# Changes to a minibinder against an OmpA-like domain

The target was an OmpA-like domain-containing protein from Gammaproteobacteria.

Target sequence: MLKHIFKTACLLLALTTLSASMSLGQLNYKQARMLKQEGFSLTSEGWSLGLPEKLLFGFDQAEIQAHNQQALQQLSSKLLKYKLDKVKIIGHSDNVGDLTYNLKLSGERAENVAQIFMQQGFRPNHLQVIPRGAEQPLVPNTSPENRAMNQRVNVVIVP

Starting binder: MRAEIYRRLLKGKLRDLRDEIARIRRSGGSSRRSARTLARYVRQFQEILKAYKEVLREEREERR

Predicted structure:
């Protein structure tokens, strides 16, 4: 996977004058390198990081457990250090169970991630919390593995 | 790819699960519900530990 991405990136570098900002998502190299190291990937929506809900939350809970609050504090502080102070925080769920309940829980989970970001210095009007529940799944909900991938909080950089 | 936040989340989850497992064991595990919860947490711990060890192994190999 990464070898193909590097080969594609090398070919795109030969065409760089038109697409440099698009390949970096309108960020400089220092910002893009930091985001890649943190686990962000450049998507059609911009630089996006998927945070697995099973790592952040207890079963059926929206509270972020204490040790993972520190991880999110470090992430949000690093984003601010690199002048990336605008983000979308999007709550996703799989399609199992009550869809209305899943929408509510995914929204509460995204809101609690946003609260950590605000505590670290993000302004409220620079954060957009989007509860998507099972709408617009990341992958088809056809296997337990795919359903687990859909249980994420996504952090999307707004340049 | 190794994501720095992913490694941190795995470690944090392991610590949270260890604390929960210890709490349930101190309570004596007196109900079937407690036993099922303990079994689930132990399975989660083993799964997350395996993922965490793999991340650490990959990091050591990249430094060679």
């Amino acid at each position: 996977m990464l070898k193909h991405i590097f080969k594609t990136a090398c070919l795109l570098l030969a065409l760089t004058t038109l697409s440099a900002s698009m390949s970096l998502g309108q960020l400089n190299y220092k910002q893009a390198r930091m985001l890649k190291q943190e686990g962000f990937s450049l998507t059609s929506e911009g630089w996006s990081l998927g945070l697995p809900e099973k790592l952040l939350f207890g079963f059926d809970q929206a509270e972020i457990q204490a040790h993972n609050q520190q991880a999110l504090q470090q992430l949000s502080s690093k984003l601010l250090k690199y002048k990336l102070d605008k983000v979308k925080i999007i709550g996703h769920s799989d399609n199992v169970g009550d869809l209305t309940y899943n929408l509510k829980l995914s929204g509460e989970r995204a809101e609690n991630v946003a609260q950590i970001f605000m505590q670290q210095g993000f302004r409220p009007n620079h954060l957009q919390v989007i509860p998507r529940g099972a709408e617009q799944p990341l992958v088809p909900n056809t296997s337990p593995e795919n359903r687990a991938m859909n249980q994420r909080v996504n952090v999307v950089i707004v340049p | 790819m190794r994501a720095e936040i992913y490694r941190r989340l795995l470690k944090g989850k392991l610590r949270d699960l260890r604390d929960e497992i210890a709490r349930i064991r101190r309570s004596g595990g007196s109900s079937r519900r407690s036993a099922r919860t303990l079994a689930r947490y132990v399975r989660q711990f083993q799964e997350i530990l395996k993922a965490y060890k793999e991340v650490l192994r990959e990091e050591r190999e990249e430094r060679r």

All structures and binding effects described here were computed, and none was measured.

## Round 1

Changing the binder's R to L at position 15 and D to W at position 16 was predicted to impair binding. In the starting design, both residues lay on the first helix against a polar target loop, R15 beside H67 and D16 beside Q65 and H67. The variant could not be placed reliably. A bulky indole may have suited that loop poorly, but the changes were not separated. The starting design remained the incumbent.

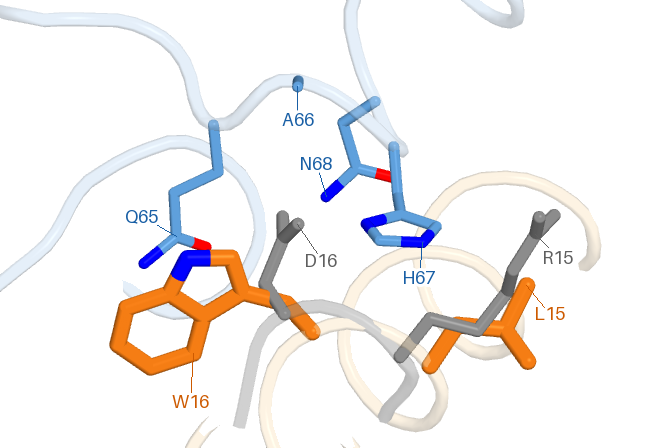
D to W at 16 and R to L at 15 near target Q65 and H67, with old side chains gray, new ones orange and target residues blue. Dashes in these pictures mark polar contacts in a single prediction; a bond that most other predictions lack is treated as absent in the text.

## Round 2

With S to G at position 30 and A to E at position 51, predicted affinity was higher. Neither site, in the binder's loop and second helix respectively, touched the target consistently before or after. Elsewhere, hydrogen bonds appeared from binder L9's backbone to target N68 and from binder D16 to the backbone of target H67, while binder E47 lost its salt bridge to target K54. Any benefit was presumably indirect. This variant became the incumbent.

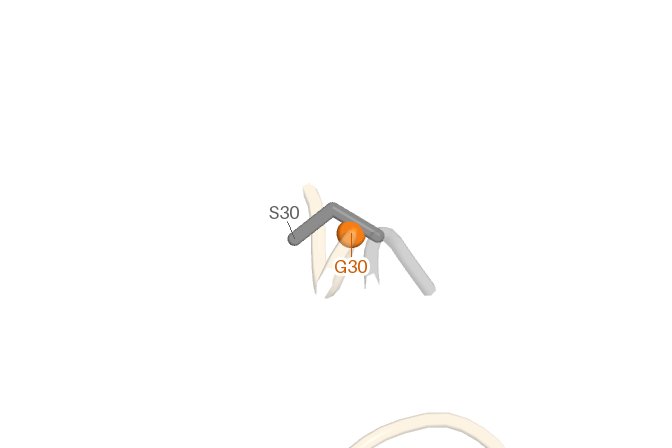
S to G at 30, with no target residue close enough to draw.

## Round 3

The variant with I to V at position 5 and D to Y at position 19 ranked lower and was dropped. Binder I5 had nestled against target L49, L51 and L75; the shorter valine lost L51 and met E38, suggesting a poorer fit to this hydrophobic patch. Binder D19 had grazed target H67, whereas tyrosine found no lasting partner. The hydrogen bonds gained in round 2 also disappeared.

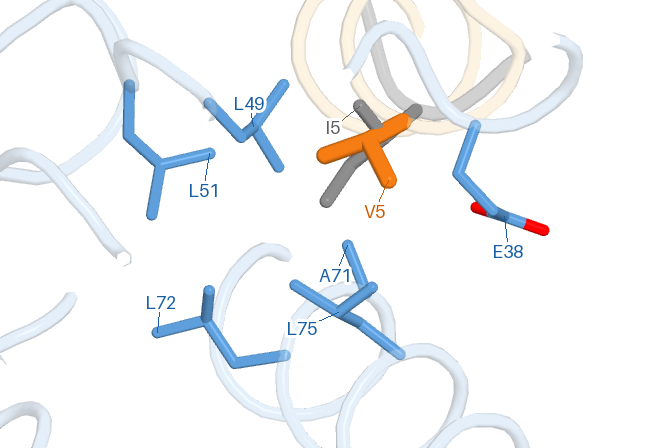
I to V at 5 among target E38, L49, L51 and L75.

## Round 4

For Y to E at position 6 with R to L at position 15, the predicted effect was negative. Binder Y6 had rested on target P52 and L55, and binder R15 on H67. No dependable binding geometry emerged. Replacing an aromatic ring with a carboxylate beside nonpolar side chains was a plausible cause, and the incumbent stayed.

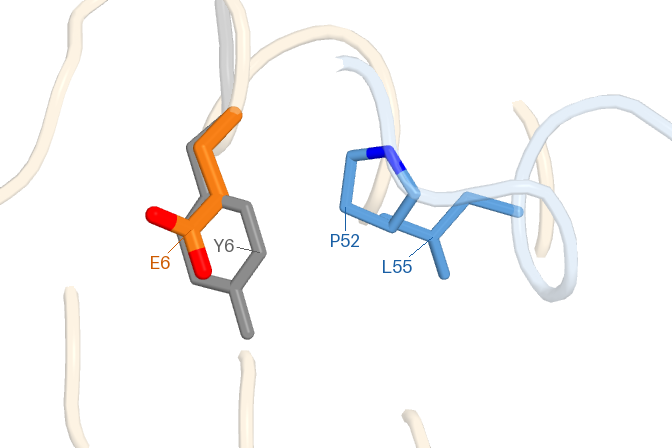
Y to E at 6 beside target P52 and L55.

## Round 5

R to H at position 8 and I to D at position 48 were expected to reduce affinity sharply. Binder R8 had hydrogen-bonded to Q74 on a target helix, and binder I48 had brushed target L55. The variant's placement was uncertain. Histidine may have been too short to reach Q74, and aspartate put a charge where a hydrophobic group had been. Neither change was kept.

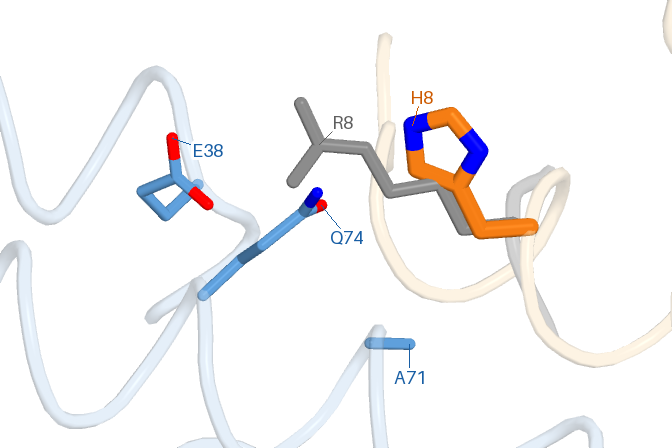
R to H at 8 near target E38, A71 and Q74.

## Round 6

This round combined A to K at position 3, R to D at position 8, K to L at position 13 and I to L at position 48, and it ranked far lower. Binder A3 and I48 had made only marginal contacts. Binder K13, however, had leaned on target L55 and hydrogen-bonded to Q65 and the K54 backbone, bonds a leucine side chain cannot make. Position 8 also reversed its charge. With no trustworthy complex, the causes could not be separated, and the incumbent held.

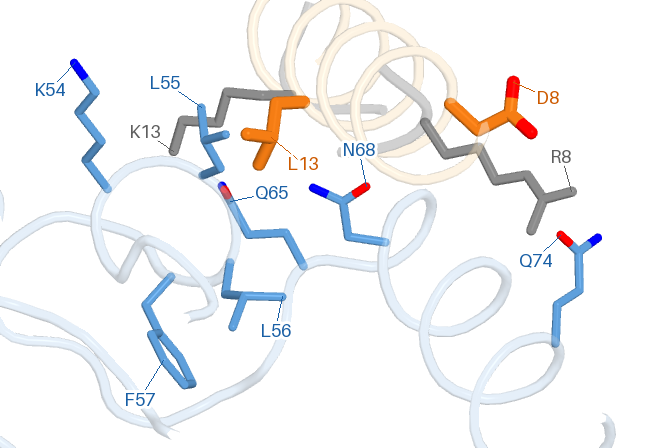
K to L at 13 and R to D at 8, laid onto the earlier design's pose near target K54, L55, Q65 and Q74.

## Round 7

Predicted affinity was much lower after L to T at position 9, L to Y at position 10, G to T at position 12 and K to W at position 13. Binder L9, L10 and K13 had all contacted target L55, while G12 sat close to target H67 and N68. The variant did not settle into a clear position and was discarded. Threonine at 9 offered less hydrophobic surface, and tryptophan at 13 may have been too large.

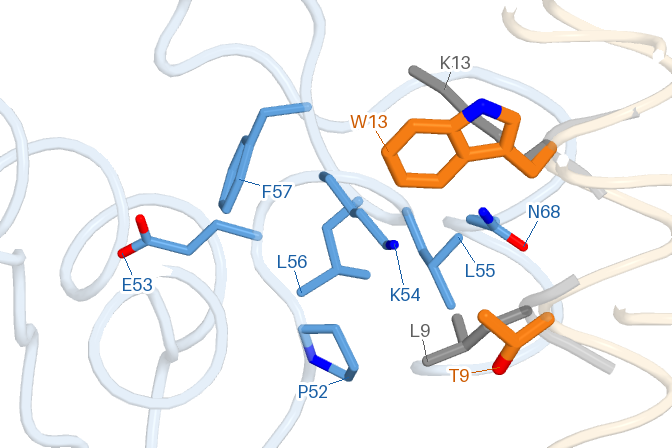
K to W at 13 and L to T at 9, laid onto the earlier design's pose around target K54, L55 and N68.

## Round 8

Together, E to R at position 4, L to Y at position 9, L to R at position 10 and R to Q at position 15 were predicted to impair binding severely. Binder E4 had only skimmed target Q37 and E38, and binder R15 had touched H67. The two leucines had covered target L55, so larger, more polar replacements may have spoiled that contact. The modelled complex was too uncertain to show this, and the set was rejected.

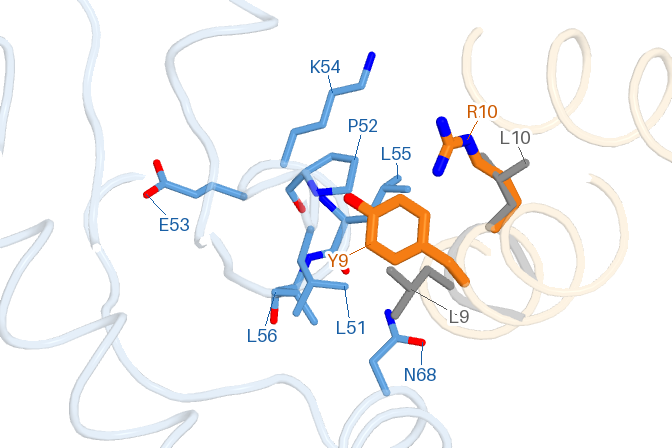
L to Y at 9 and L to R at 10, laid onto the earlier design's pose near target L51, L55 and L56.

## Round 9

L to Y at position 9 and K to Y at position 13 had a strongly negative predicted effect. The original residues, a helical turn apart, had shared target L55 and bonded to N68 and Q65 respectively. Two aromatic rings might have crowded this stretch, although no reliable structure was obtained. The incumbent was unchanged.

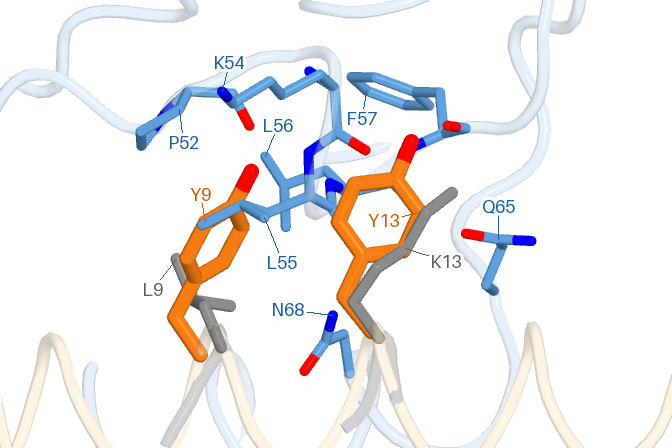
L to Y at 9 and K to Y at 13, laid onto the earlier design's pose near target L55, Q65 and N68.

## Round 10

A variant carrying R to T at position 8, G to T at position 12, R to N at position 15 and I to F at position 48 ranked far below the incumbent and was set aside. Its position on the target was unresolved. The shorter residues may have lost the reach of binder R8 to target Q74 and of binder R15 to H67. Threonine at 12 also added bulk near target H67 and N68, as phenylalanine at 48 did near L55.

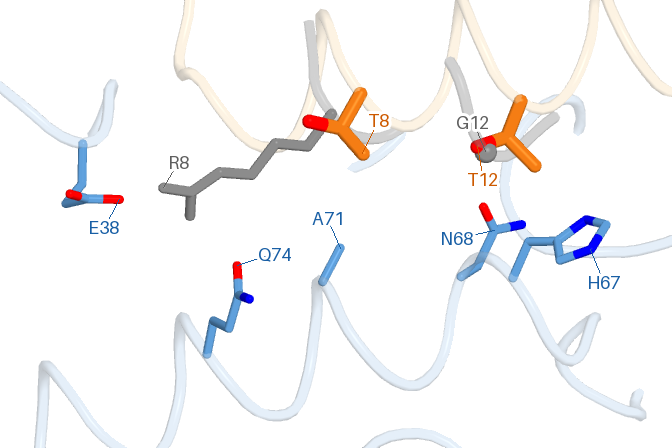
R to T at 8 and G to T at 12 near target H67, N68, A71 and Q74.

## Round 11

L to Y at position 10, K to T at position 13, R to L at position 15 and D to N at position 16 were together expected to enhance affinity. Binder Y10 and L15 kept their predecessors' contacts with target L55 and H67. Binder T13 gave up lysine's bonds to target K54 and Q65, bonding instead to N68 and the L55 backbone while still touching L55. Its small size and hydroxyl seemed suited to this mixed surface. Binder N16 traded aspartate's bonds to target H67 for one to Q65.

Elsewhere, binder Y6 left target L55, gaining L49 and a hydrogen bond to the G50 backbone, and binder I48 met target K54. No single change could be credited, though Y10 and L15, both seen in rejected variants, were evidently tolerated here. This became the incumbent.

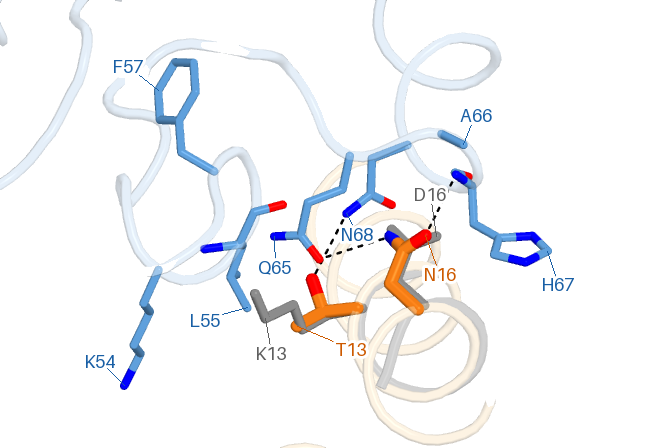
K to T at 13 and D to N at 16 beside target L55, Q65, H67 and N68.

## Round 12

After Y to I at position 10 and T to H at position 13, predicted affinity fell steeply. Both original residues had lain against target L55, with T13 also bonding to its backbone and to N68. The variant had no well-defined placement and was not retained. An imidazole probably could not reproduce the short hydroxyl's geometry, though losing the tyrosine may also have mattered.

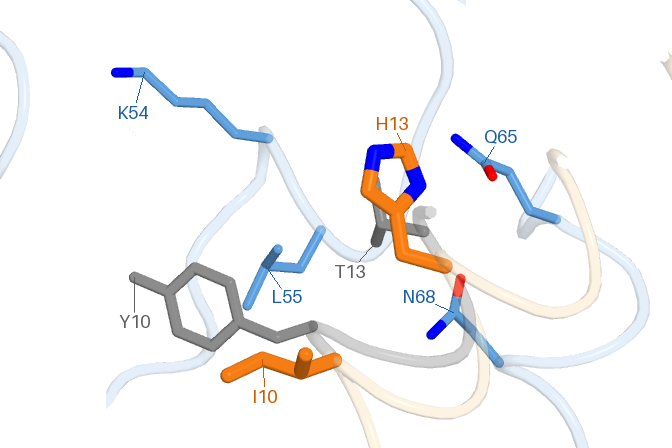
T to H at 13 and Y to I at 10 near target K54, L55 and N68.

## Round 13

The predicted effect of L to W at position 9 and N to H at position 16 was strongly negative. Binder L9 had fitted against target L55, L56 and N68, and binder N16 had bonded to Q65. The new complex was poorly determined, but tryptophan, like tyrosine earlier, may have overfilled the leucine's space. The incumbent stood.

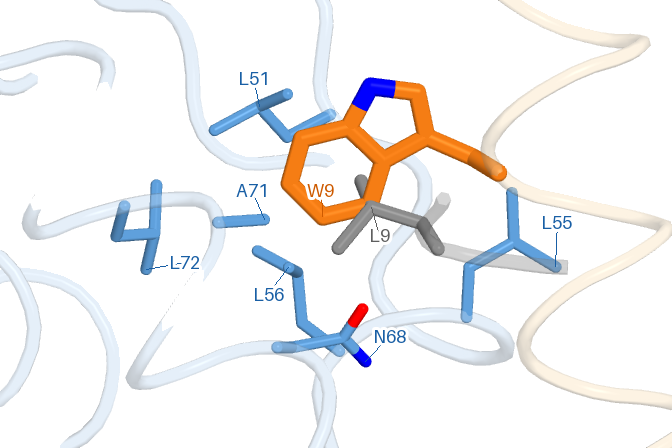
L to W at 9 among target L51, L55, L56 and N68.

## Round 14

G to N at position 12 with T to W at position 13 ranked much lower. Both changes enlarged the binder where it approached target L55, H67 and N68, and the second removed threonine's hydrogen-bonding hydroxyl. Crowding was a reasonable guess, since no convincing arrangement was found. Both were discarded.

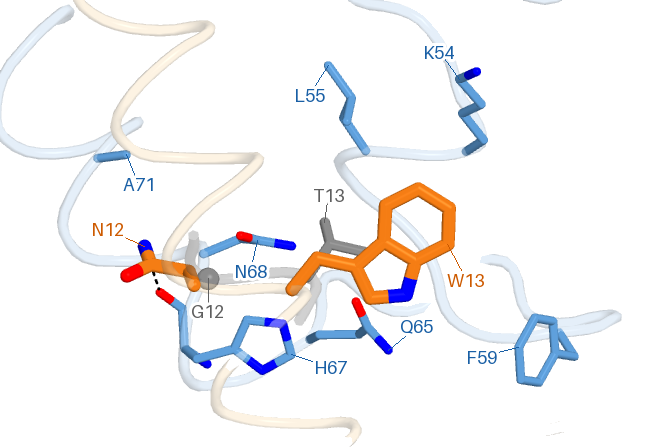
T to W at 13 and G to N at 12 near target L55, Q65, H67 and N68.

## Round 15

R to H at position 8 and L to H at position 9 were predicted to impair binding greatly. Binder R8 had run along target A71 to bond with Q74, and L9 had contacted target L55 and L56. Histidine offered neither arginine's reach nor leucine's nonpolar surface, which may explain why the variant could not be positioned with confidence. The incumbent was kept.

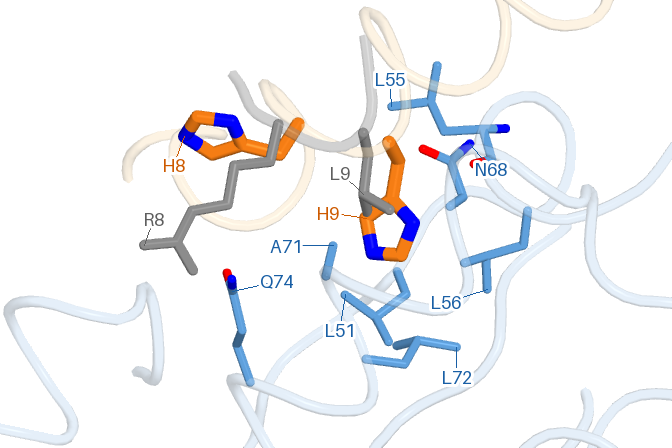
L to H at 9 and R to H at 8, laid onto the earlier design's pose near target L55, L56, A71 and Q74.

## Round 16

Making I to N at position 5, L to Q at position 9, L to Q at position 15 and I to L at position 48 was expected to reduce affinity greatly. Polar amides replaced the binder's hydrophobic contacts with target L49 and L75 (position 5), L55 and L56 (position 9) and H67 (position 15). Binder I48 had touched target K54. The placement was unreliable, plausibly because the target's leucines had lost their partners, and nothing was carried forward.

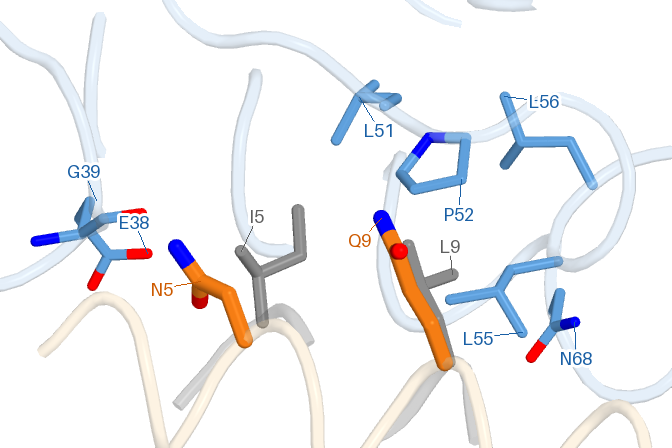
L to Q at 9 and I to N at 5, laid onto the earlier design's pose near target L51, L55 and L56.

## Round 17

With N to Q at position 16 and Q to R at position 44, predicted affinity was much higher. Longer by a methylene, binder Q16 exchanged the hydrogen bond to target Q65 for bonds to the backbone of A66 and H67, while lying against Q65 and H67. Binder Q44 had lacked a consistent partner, but R44 reached target F59, whose ring suits arginine's flat, charged end.

More of the second helix engaged too: binder Y41 met target F59, and binder R40 and E47 formed salt bridges with target D60 and K54 respectively. The two changes shared the credit, and the variant became the incumbent.

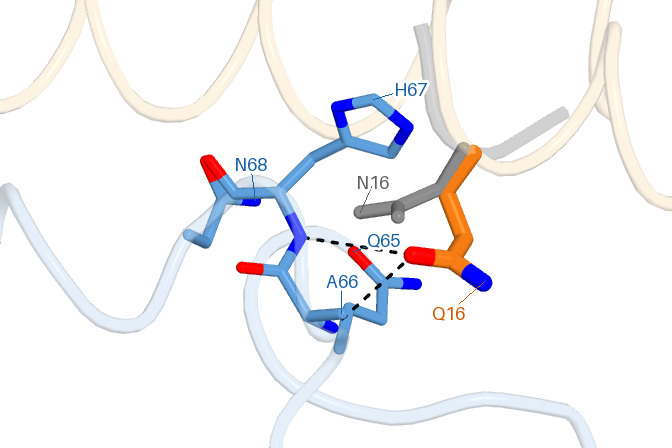
N to Q at 16 beside target Q65, A66, H67 and N68.

## Round 18

T to A at position 13 and Q to D at position 16 ranked lower. Alanine still touched target L55 but lost threonine's hydrogen bonds to the L55 backbone, Q65 and N68. Aspartate bonded to target H67 but no longer to the A66 backbone. Binder L9 also lost target L56, binder D19 lost its bond to H67, and binder I48 shifted from target K54 to L55. The thinner polar network probably contributed, and the incumbent remained.

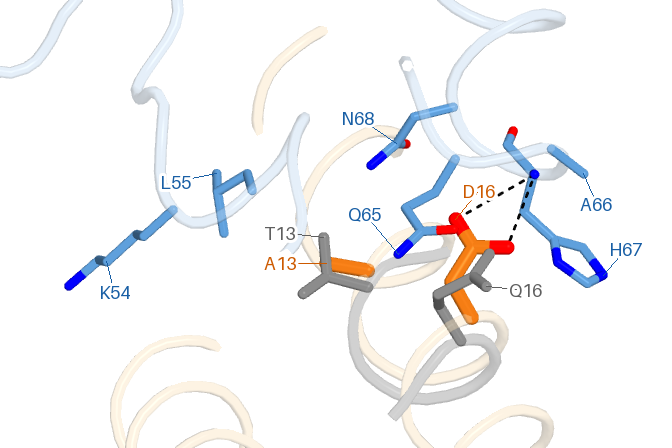
Q to D at 16 and T to A at 13 near target L55, Q65, A66, H67 and N68.

## The best design and what the target favored

The round 17 design was the best overall, ranking far above the start with a confidently predicted interface.

Final binder: MRAEIYRRLYKGTLLQLRDEIARIRRSGGGSRRSARTLARYVRRFQEILKEYKEVLREEREERR

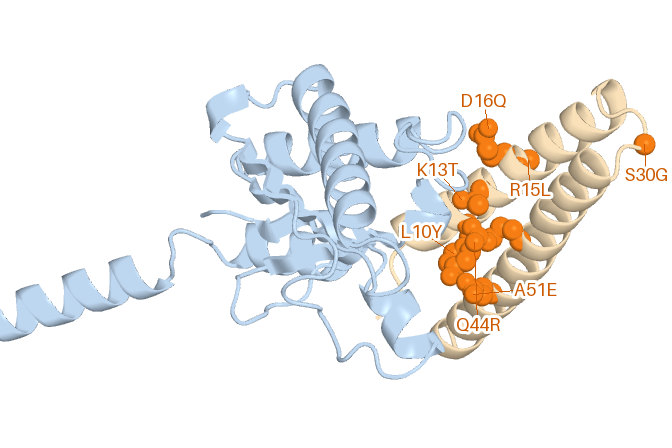
The final complex, with the target pale blue, the binder pale orange and side chains that differ from the start as orange spheres.

The predictions favored hydrophobic binder residues over the target's leucines: I5 at L75, Y6 at L49 and P52, L9 at L55 and L56, and Y10 at L55. Beside these, they favored a long R8 reaching target Q74. Along the target's Q65 to N68 loop, the preferred binder residues were a bare G12, a small hydrogen-bonding T13 and an amide-bearing Q16, with L15 and D19 at H67. On the second helix, binder Y41 and R44 covered target F59, R40 paired with target D60, and E47 and E51 paired with target K54.

Changes always came in groups, so individual preferences remained inferences. The predictions argued against shrinking position 5, shortening R8, placing polar or charged replacements at 5, 6 or 9, adding a side chain at 12, and putting aromatic rings at 9, 13 or 16.